Client: The tryptophan of the WXG motif marks one end of the site on this target, a WXG100 family type VII secretion target from Bacillota.

The target sequence is: MNGHVMMNSSMLKKEIMEMRQQMMKVKDSLKWMEERSAMLQEHWEGEAGTTWVNTFMEWLRMDTEHVTAMQEILDRAEQMGILLAAVEQNNIMRAQEV

My starting design, an 84-residue minibinder, is: HVLTVEEQKKLLDKYLRIARISAKAAQELSARYEEILKLMEGIAESGDEEEVAEMKKEIKKLLNEVKEVLKEEKELVEAVLAEP

Modelled complex:
């Protein structure tokens, strides 16, 4: 039922790297949209246009915070994986001594 | 209380499942953000008010789709966190 936890360091590194790239791509796009929004403010004149641009920029900030939080989760998963791989190596070595 | 190796593996599994959910959501967000960026560039270059209005409408539609992706991601993450 649960996904397997396979502590192959090479496979874990690859999966983490791919997930980091996806999150970085989103974060770069959010930064680009934020910069473009500031330039578009005059093209969206009037109270309705100004309100829309401000709402859009608030969404971008919230999404940026969300991606940053997910990067932190990925960092913790990477750190945990490194620690567990070291623990398993020590356990294998001790079992071979018996 | 110190976590056993087995408890640490279960916790790592939760983190990886959450990361996979978030990475899939990020892929879906990226596609929509790229479309939004193209529309924003089109607005900056257009001199036709009717064309700009249509691009703004399409951006609003894409932002609603972004909201749905984030809602689904939140629900999936909460489900993983709720597991014992």
């Amino acid at each position: 039922m649960n996904g397997h936890v396979m502590m192959n360091s090479s496979m874990l590194k690859k999966e983490i790297m791919e997930m980091r790239q996806q999150m970085m791509k989103v974060k770069d796009s959010l930064k680009w949209m934020e910069e473009r929004s500031a330039m578009l403010q005059e093209h969206w004149e009037g109270e309705a246009g100004t309100t829309w641009v401000n709402t859009f920029m608030e969404w971008l900030r919230m999404d940026t915070e969300h991606v940053t939080a997910m990067q932190e989760i990925l960092d913790r998963a990477e750190q945990m994986g490194i620690l567990l791989a070291a623990v398993e190596q020590n356990n294998i070595m001790r079992a071979q001594e018996v | 209380h110190v976590l056993t190796v087995e408890e640490q593996k279960k916790l790592l599994d939760k983190y990886l499942r959450i990361a996979r959910i978030s990475a899939k959501a990020a892929q879906e967000l990226s596609a929509r953000y790229e479309e939004i960026l193209k529309l924003m560039e089109g607005i900056a270059e257009s001199g036709d008010e009717e064309e700009v209005a249509e691009m703004k409408k399409e951006i609003k539609k894409l932002l609603n789709e972004v909201k749905e992706v984030l809602k689904e991601e939140k629900e999936l993450v909460e489900a993983v966190l709720a597991e014992p």

Consultant: Two binder helices lie along a helical, largely hydrophobic surface with charged residues at its edges. All structures here are computed, as is every verdict on binding, and nothing is measured. Each mutant is compared with the parent sequence, the best design so far.

Client: Take R20A with Y33E. Binder Arg20 forms a salt bridge with target Glu15; binder Tyr33 lies against target Val26, Ser29, Leu30 and Met33 and hydrogen-bonds to Asp63. Would this mutant bind less well than the parent sequence?

Consultant: Yes, less well, by prediction. No reliable pose emerges. Putting a carboxylate among greasy side chains and near an aspartate is probably costly, though the lost arginine may contribute.

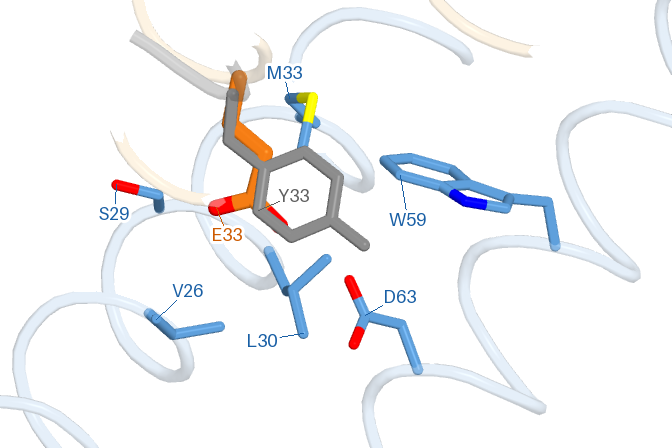
Binder Y33E near target Val26, Leu30, Met33 and Asp63, with the old side chain gray, the new one orange and target residues blue. Here and below, any dashes link polar atoms that lie close in one sampled model; the text follows the consensus of the predictions, so the two can differ.

Client: Should S30P with Y33V go into affinity maturation? Binder Ser30 touches target Lys25, and Tyr33 sits as described.

Consultant: No; the pair is predicted to undermine binding, and its placement is uncertain. Proline can disrupt a helix, and valine lacks tyrosine's reach and hydroxyl, so either could be responsible.

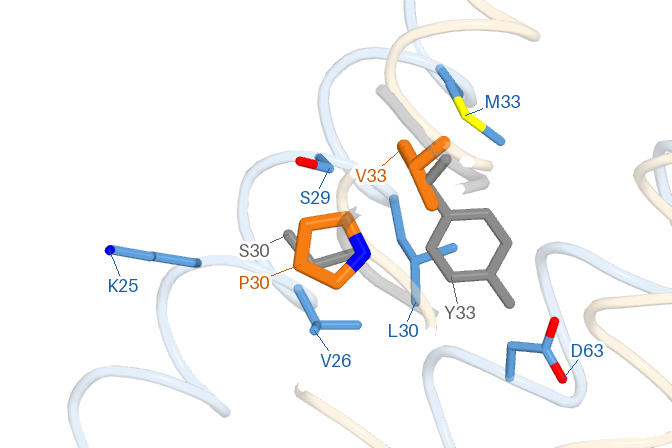
Binder S30P and Y33V near target Lys25, Val26, Met33 and Asp63.

Client: Binder Leu12 nestles among target Met7, Ala77, Met80, Gly81 and Leu84, and binder Tyr15 covers target Ala77 and Met80. Which direction does affinity move with L12S and Y15F?

Consultant: Downward, as modelled, with no trustworthy complex. Serine likely leaves that hydrophobic hollow unfilled. Phenylalanine is the milder change, but is not tried alone.

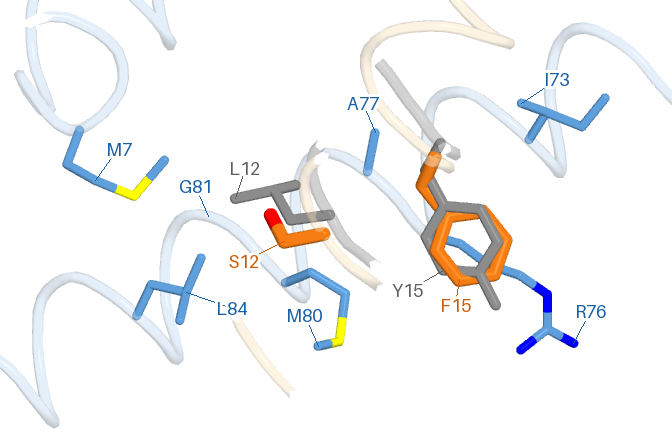
Binder L12S and Y15F near target Ala77, Met80, Gly81 and Leu84.

Client: Binder Leu16 meets target Leu12, while binder Glu83, in a loop, has no lasting contact. Would L16P with E83Q weaken binding?

Consultant: Yes, that is the prediction, and the pose is unresolved. Proline has no backbone amide hydrogen to donate and plausibly distorts the main binding helix.

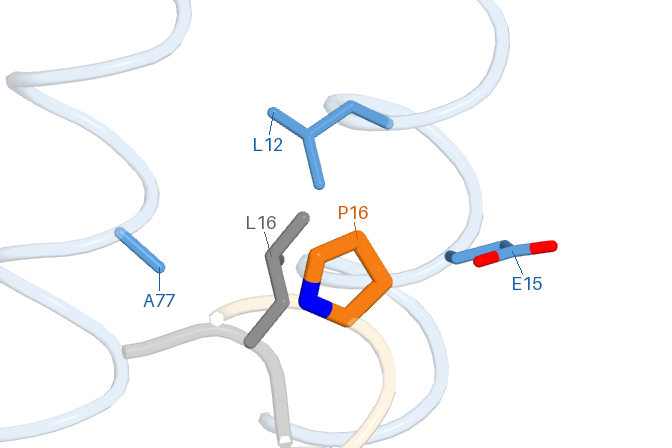
Binder L16P near target Leu12, Glu15 and Ala77.

Client: Binder Val5 grazes target Leu84 and Val87; binder Met40 rests among target Met33, Arg36, Ser37, Leu40 and Phe56. Are V5L and M40E worth taking forward?

Consultant: No; computed binding suffers, and no dependable arrangement appears. Burying a charge in that mostly nonpolar pocket is the likelier cause.

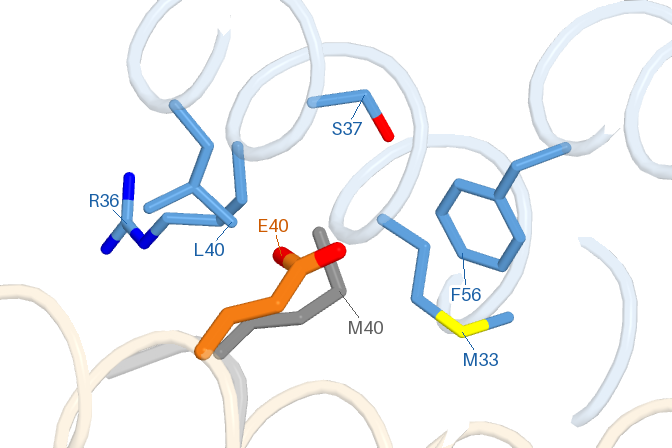
Binder M40E near target Met33, Arg36, Leu40 and Phe56, with the mutant laid onto the earlier pose.

Client: Binder Ala23 touches target Met19, and binder Leu37 touches target Ser29, Trp32 and Met33. Where does affinity go with A23E and L37N?

Consultant: Nowhere; predicted affinity stays about put, so the parent sequence stands. Glu23 reaches target Met19 and Gln22, and Asn37 retains Trp32 and Met33. Binder Ala26 gains a backbone hydrogen bond to target Gln22, perhaps offsetting the lost salt bridge from binder Glu34 to target Lys25.

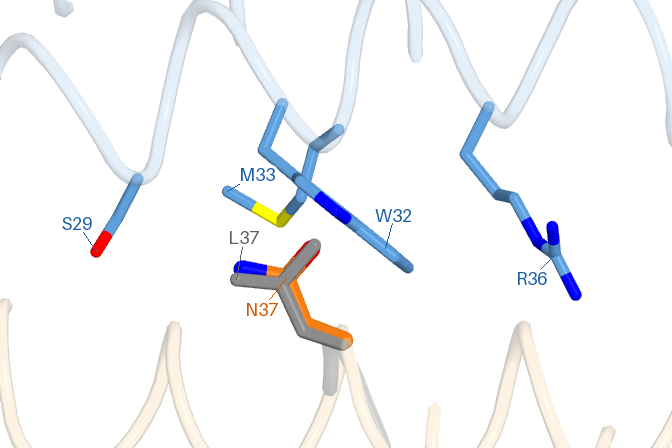
Binder L37N near target Ser29, Trp32, Met33 and Arg36.

Client: Binder Glu41 brushes target Arg36, and binder Glu73 hydrogen-bonds to target His66. Would E41Y with E73T bind less well?

Consultant: No, about as well in the model, and neither is kept. Tyr41 hydrogen-bonds to target Arg36 and touches Leu40, while Thr73 loses hold of His66. The pose shifts, with binder Tyr33 trading target Val26 and its Asp63 hydrogen bond for Phe56 and Trp59. Gains and losses may cancel.

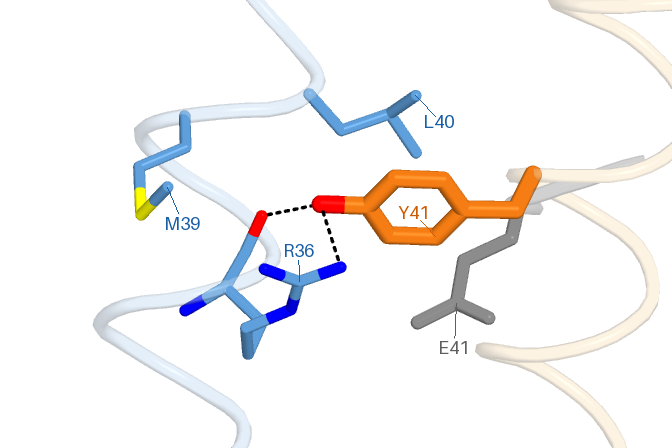
Binder E41Y near target Arg36, Met39 and Leu40, with the old binder laid onto the new pose.

Client: Should R20F with L63R go into maturation? Binder Arg20 pairs with target Glu15, and binder Leu63 leans on target Trp52 and Phe56.

Consultant: Optional; predicted binding seems unaffected, so the parent sequence stays. Phe20 only skims target Met19, and Arg63 lies against target Trp59, as arginines often do with aromatic rings. New hydrogen bonds from binder Gln27 and Ser30 to target Gln22 and Ser29, respectively, may compensate for lost salt bridges.

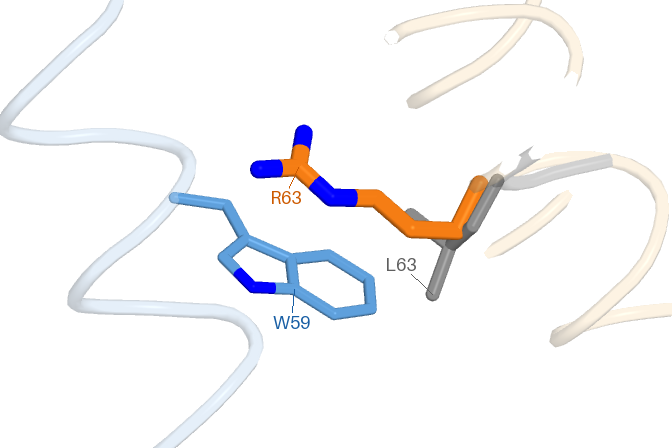
Binder L63R near target Trp59, with the old binder laid onto the new pose.

Client: Binder Ser30 touches target Lys25, and binder Lys60 rests on target Trp52. Which way does affinity move with S30N and K60P?

Consultant: Upward, by prediction, making this the parent sequence. Asn30 hydrogen-bonds to the target's Gln22 side chain and the backbone of Gln22 and Val26, and touches Lys25 and Val26. Pro60 hardly reaches Trp52. The amide, both donor and acceptor, is the plausible source, though the replacements come together.

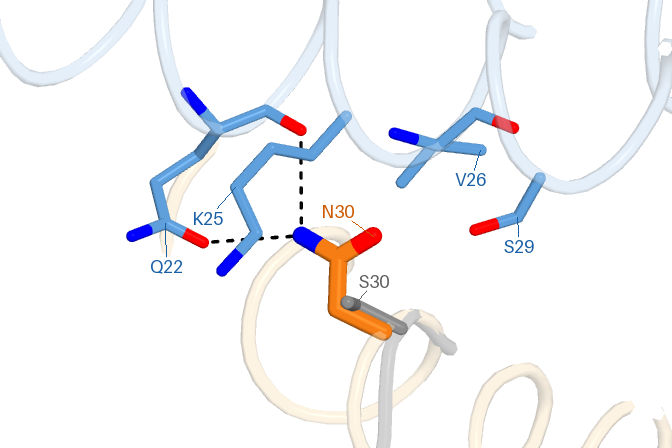
Binder S30N near target Gln22, Lys25, Val26 and Ser29.

Client: Binder Ala44 just reaches target Met39 and His43, and Pro60 has that faint Trp52 contact. Would A44K with P60K bind less well?

Consultant: No, it is predicted to bind better and becomes the parent sequence. Lys44 merely skims target Met39, but the restored Lys60 lies along target Trp44 and Trp52, and binder Tyr15 gains target Ile73. Relieving proline's strain on the second helix may help.

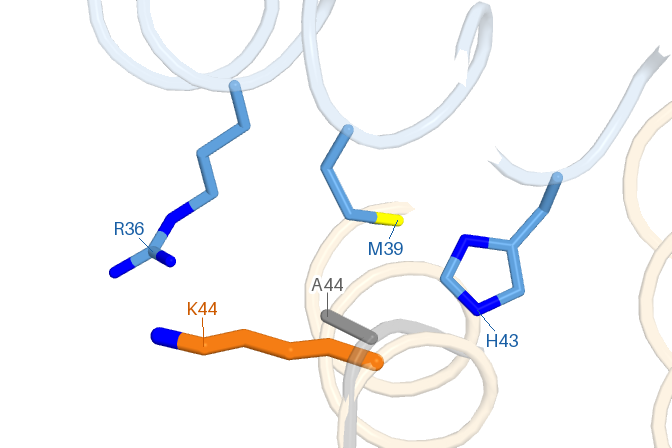
Binder A44K near target Arg36, Met39 and His43.

Client: Should L12V with K44R go forward? Binder Leu12 sits against target Ala77, Met80, Gly81 and Leu84, and binder Lys44 skims target Met39.

Consultant: No; it seems to undermine modelled binding. Val12 touches target Met6, Met80 and Leu84 but loses Ala77 and Gly81, while Arg44 meets target Leu40. Like serine, valine may be too short to reach the hollow's floor.

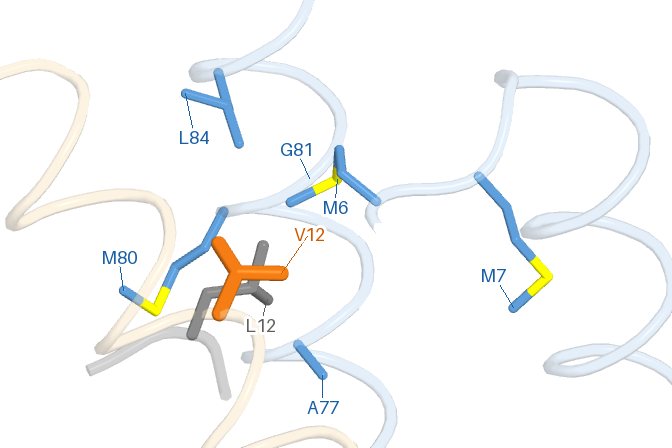
Binder L12V near target Met6, Ala77, Met80, Gly81 and Leu84.

Client: Binder Lys9 touches target Leu84 and pairs with Glu88; binder Asn30 bonds to target Gln22 and Val26. How does affinity move with K9E and N30A?

Consultant: Sharply downward, in the prediction. Glu9 keeps Leu84 but loses the salt bridge, Ala30 only brushes target Val26 and Met33, and the pose shifts. Like charges near Glu88 and the missing hydrogen bonds could both contribute.

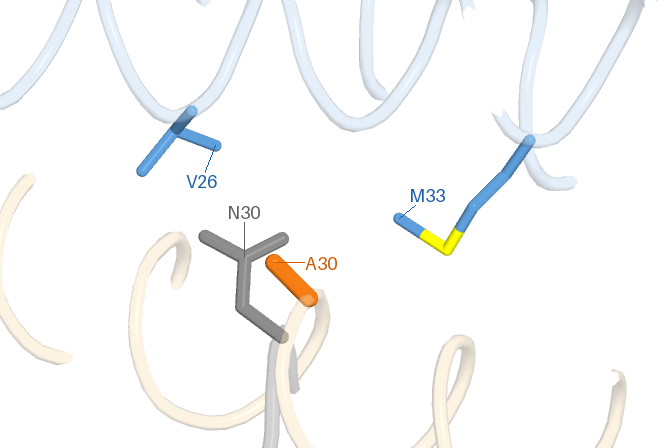
Binder N30A near target Val26 and Met33, with the old binder laid onto the new pose.

Client: Binder Leu11 contacts target Met80, and binder Arg20 now touches target Met19 besides pairing with Glu15. Would L11F with R20T bind less well?

Consultant: Yes, far less well, as computed. Phe11 scarcely meets Met80, Thr20 only grazes Met19, and binder Tyr15 and Leu16 lose target Ile73 and Ala77, respectively. The R20F mutant tolerates losing the Glu15 bridge, so poorer packing along this stretch may matter as well.

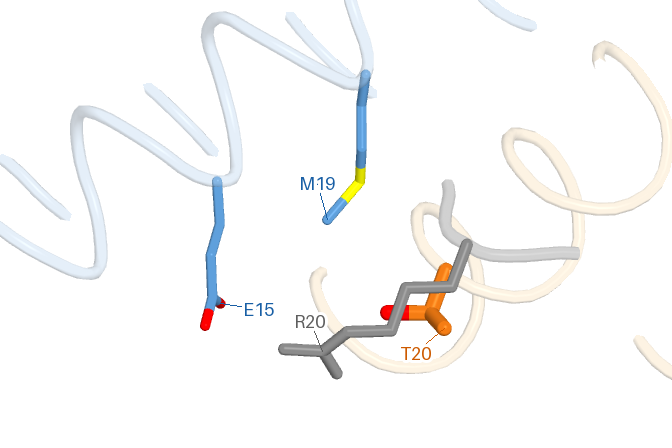
Binder R20T near target Glu15 and Met19.

Client: Do A23F and E41D belong in maturation? Binder Ala23 touches target Met19, and binder Glu41 now forms a salt bridge with target Arg36.

Consultant: No; predicted binding weakens. Phe23 contacts target Met19 and Gln22, and Asp41 keeps the bridge, but binder Tyr15 and Leu16 again lose target Ile73 and Ala77. A rigid ring may fit less easily than the flexible glutamate tolerated earlier, though local contacts don't settle it.

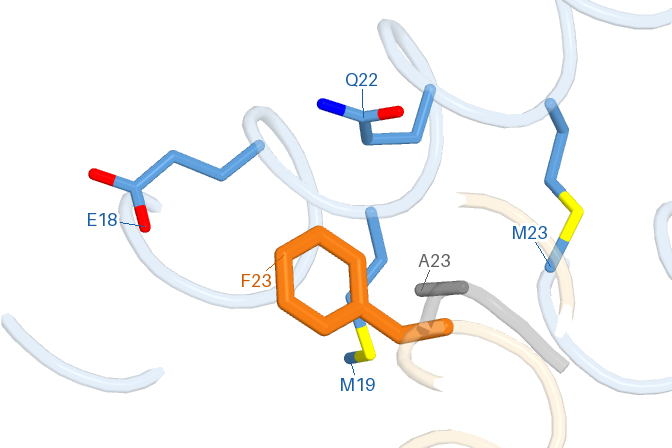
Binder A23F near target Glu18, Met19, Gln22 and Met23.

Client: Binder Leu37 contacts target Ser29, Trp32 and Met33, and binder Glu73 bonds to target His66. Which direction with L37Q and E73G?

Consultant: Predicted affinity moves downward. Gln37 keeps Trp32 and Met33, Gly73 loses His66, and binder Tyr15 slips from target Ile73 and Met80. Asn37 and Thr73 give up similar contacts in mutants without a net penalty, so glycine loosening the helix is one possible explanation.

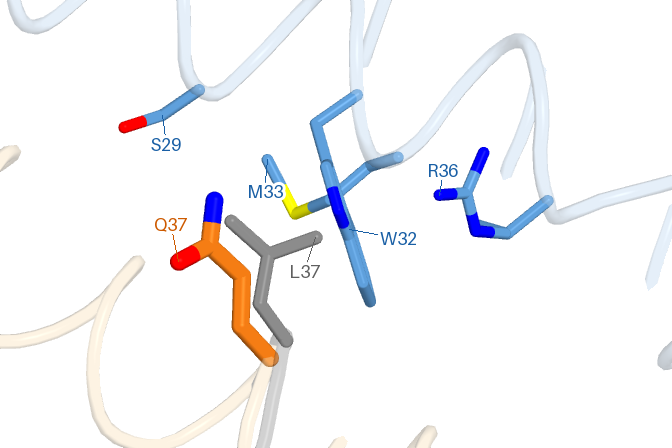
Binder L37Q near target Ser29, Trp32, Met33 and Arg36.

Client: Binder Met40 sits among target Met33, Arg36, Leu40 and Phe56, and binder Glu73 touches and bonds to target His66. Would M40L with E73D bind less well?

Consultant: No, better, by prediction, and both are kept. Binder Leu40 retains those contacts except Phe56, which binder Ile59 picks up, and binder Lys44 gains target Leu40. Asp73 preserves the His66 hydrogen bond. Less flexible side chains with similar chemistry may cost less to fix in place, but neither replacement is isolated.

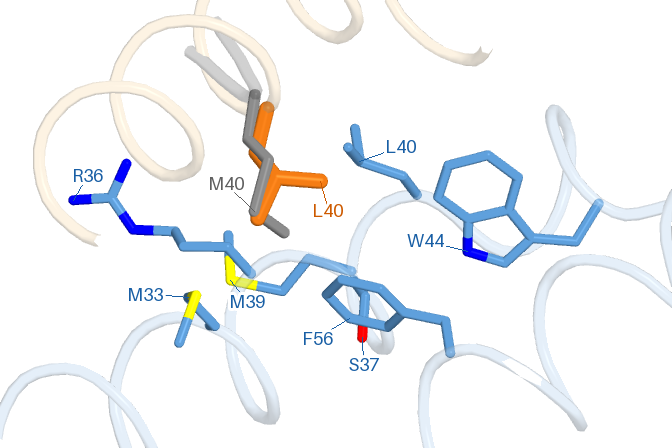
Binder M40L near target Met33, Arg36, Leu40 and Phe56.

Client: Which design comes out best?

Consultant: That one, carrying S30N, M40L, A44K and E73D. It is predicted to bind far better than the start, with a confidently modelled interface.

Its sequence is: HVLTVEEQKKLLDKYLRIARISAKAAQELNARYEEILKLLEGIKESGDEEEVAEMKKEIKKLLNEVKEVLKEDKELVEAVLAEP

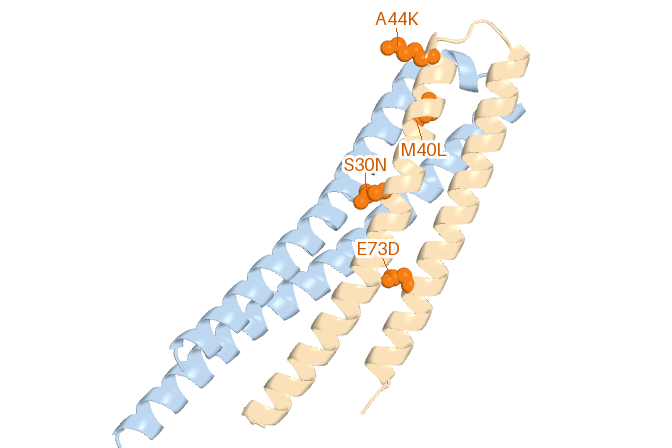
The whole final complex, with the target pale blue, the binder pale orange and side chains differing from the start as orange spheres.

Client: What does this target want from a binder?

Consultant: The predictions favor a hydrophobic stripe on intact helices. That means binder Leu12 in the hollow at target Ala77 and Gly81, Tyr33 spanning target Val26 to Met33 and bonding to Asp63, and an uncharged, greasy residue such as leucine at binder position 40. The second helix covers the target's aromatic patch around Trp52 and Phe56.

Among polar contacts, they favor binder Asn30 bonding to target Gln22 and Val26, Lys9 facing target Glu88, and a carboxylate at binder position 73 for target His66. Arg20 is safer kept, although it and positions 23, 37, 41 and 63 tolerate some changes. Since replacements come in pairs, individual assignments are inferences, but the predictions argue against shrinking Leu12 or Tyr33, burying acids at 33 or 40, and placing proline or glycine within the helices.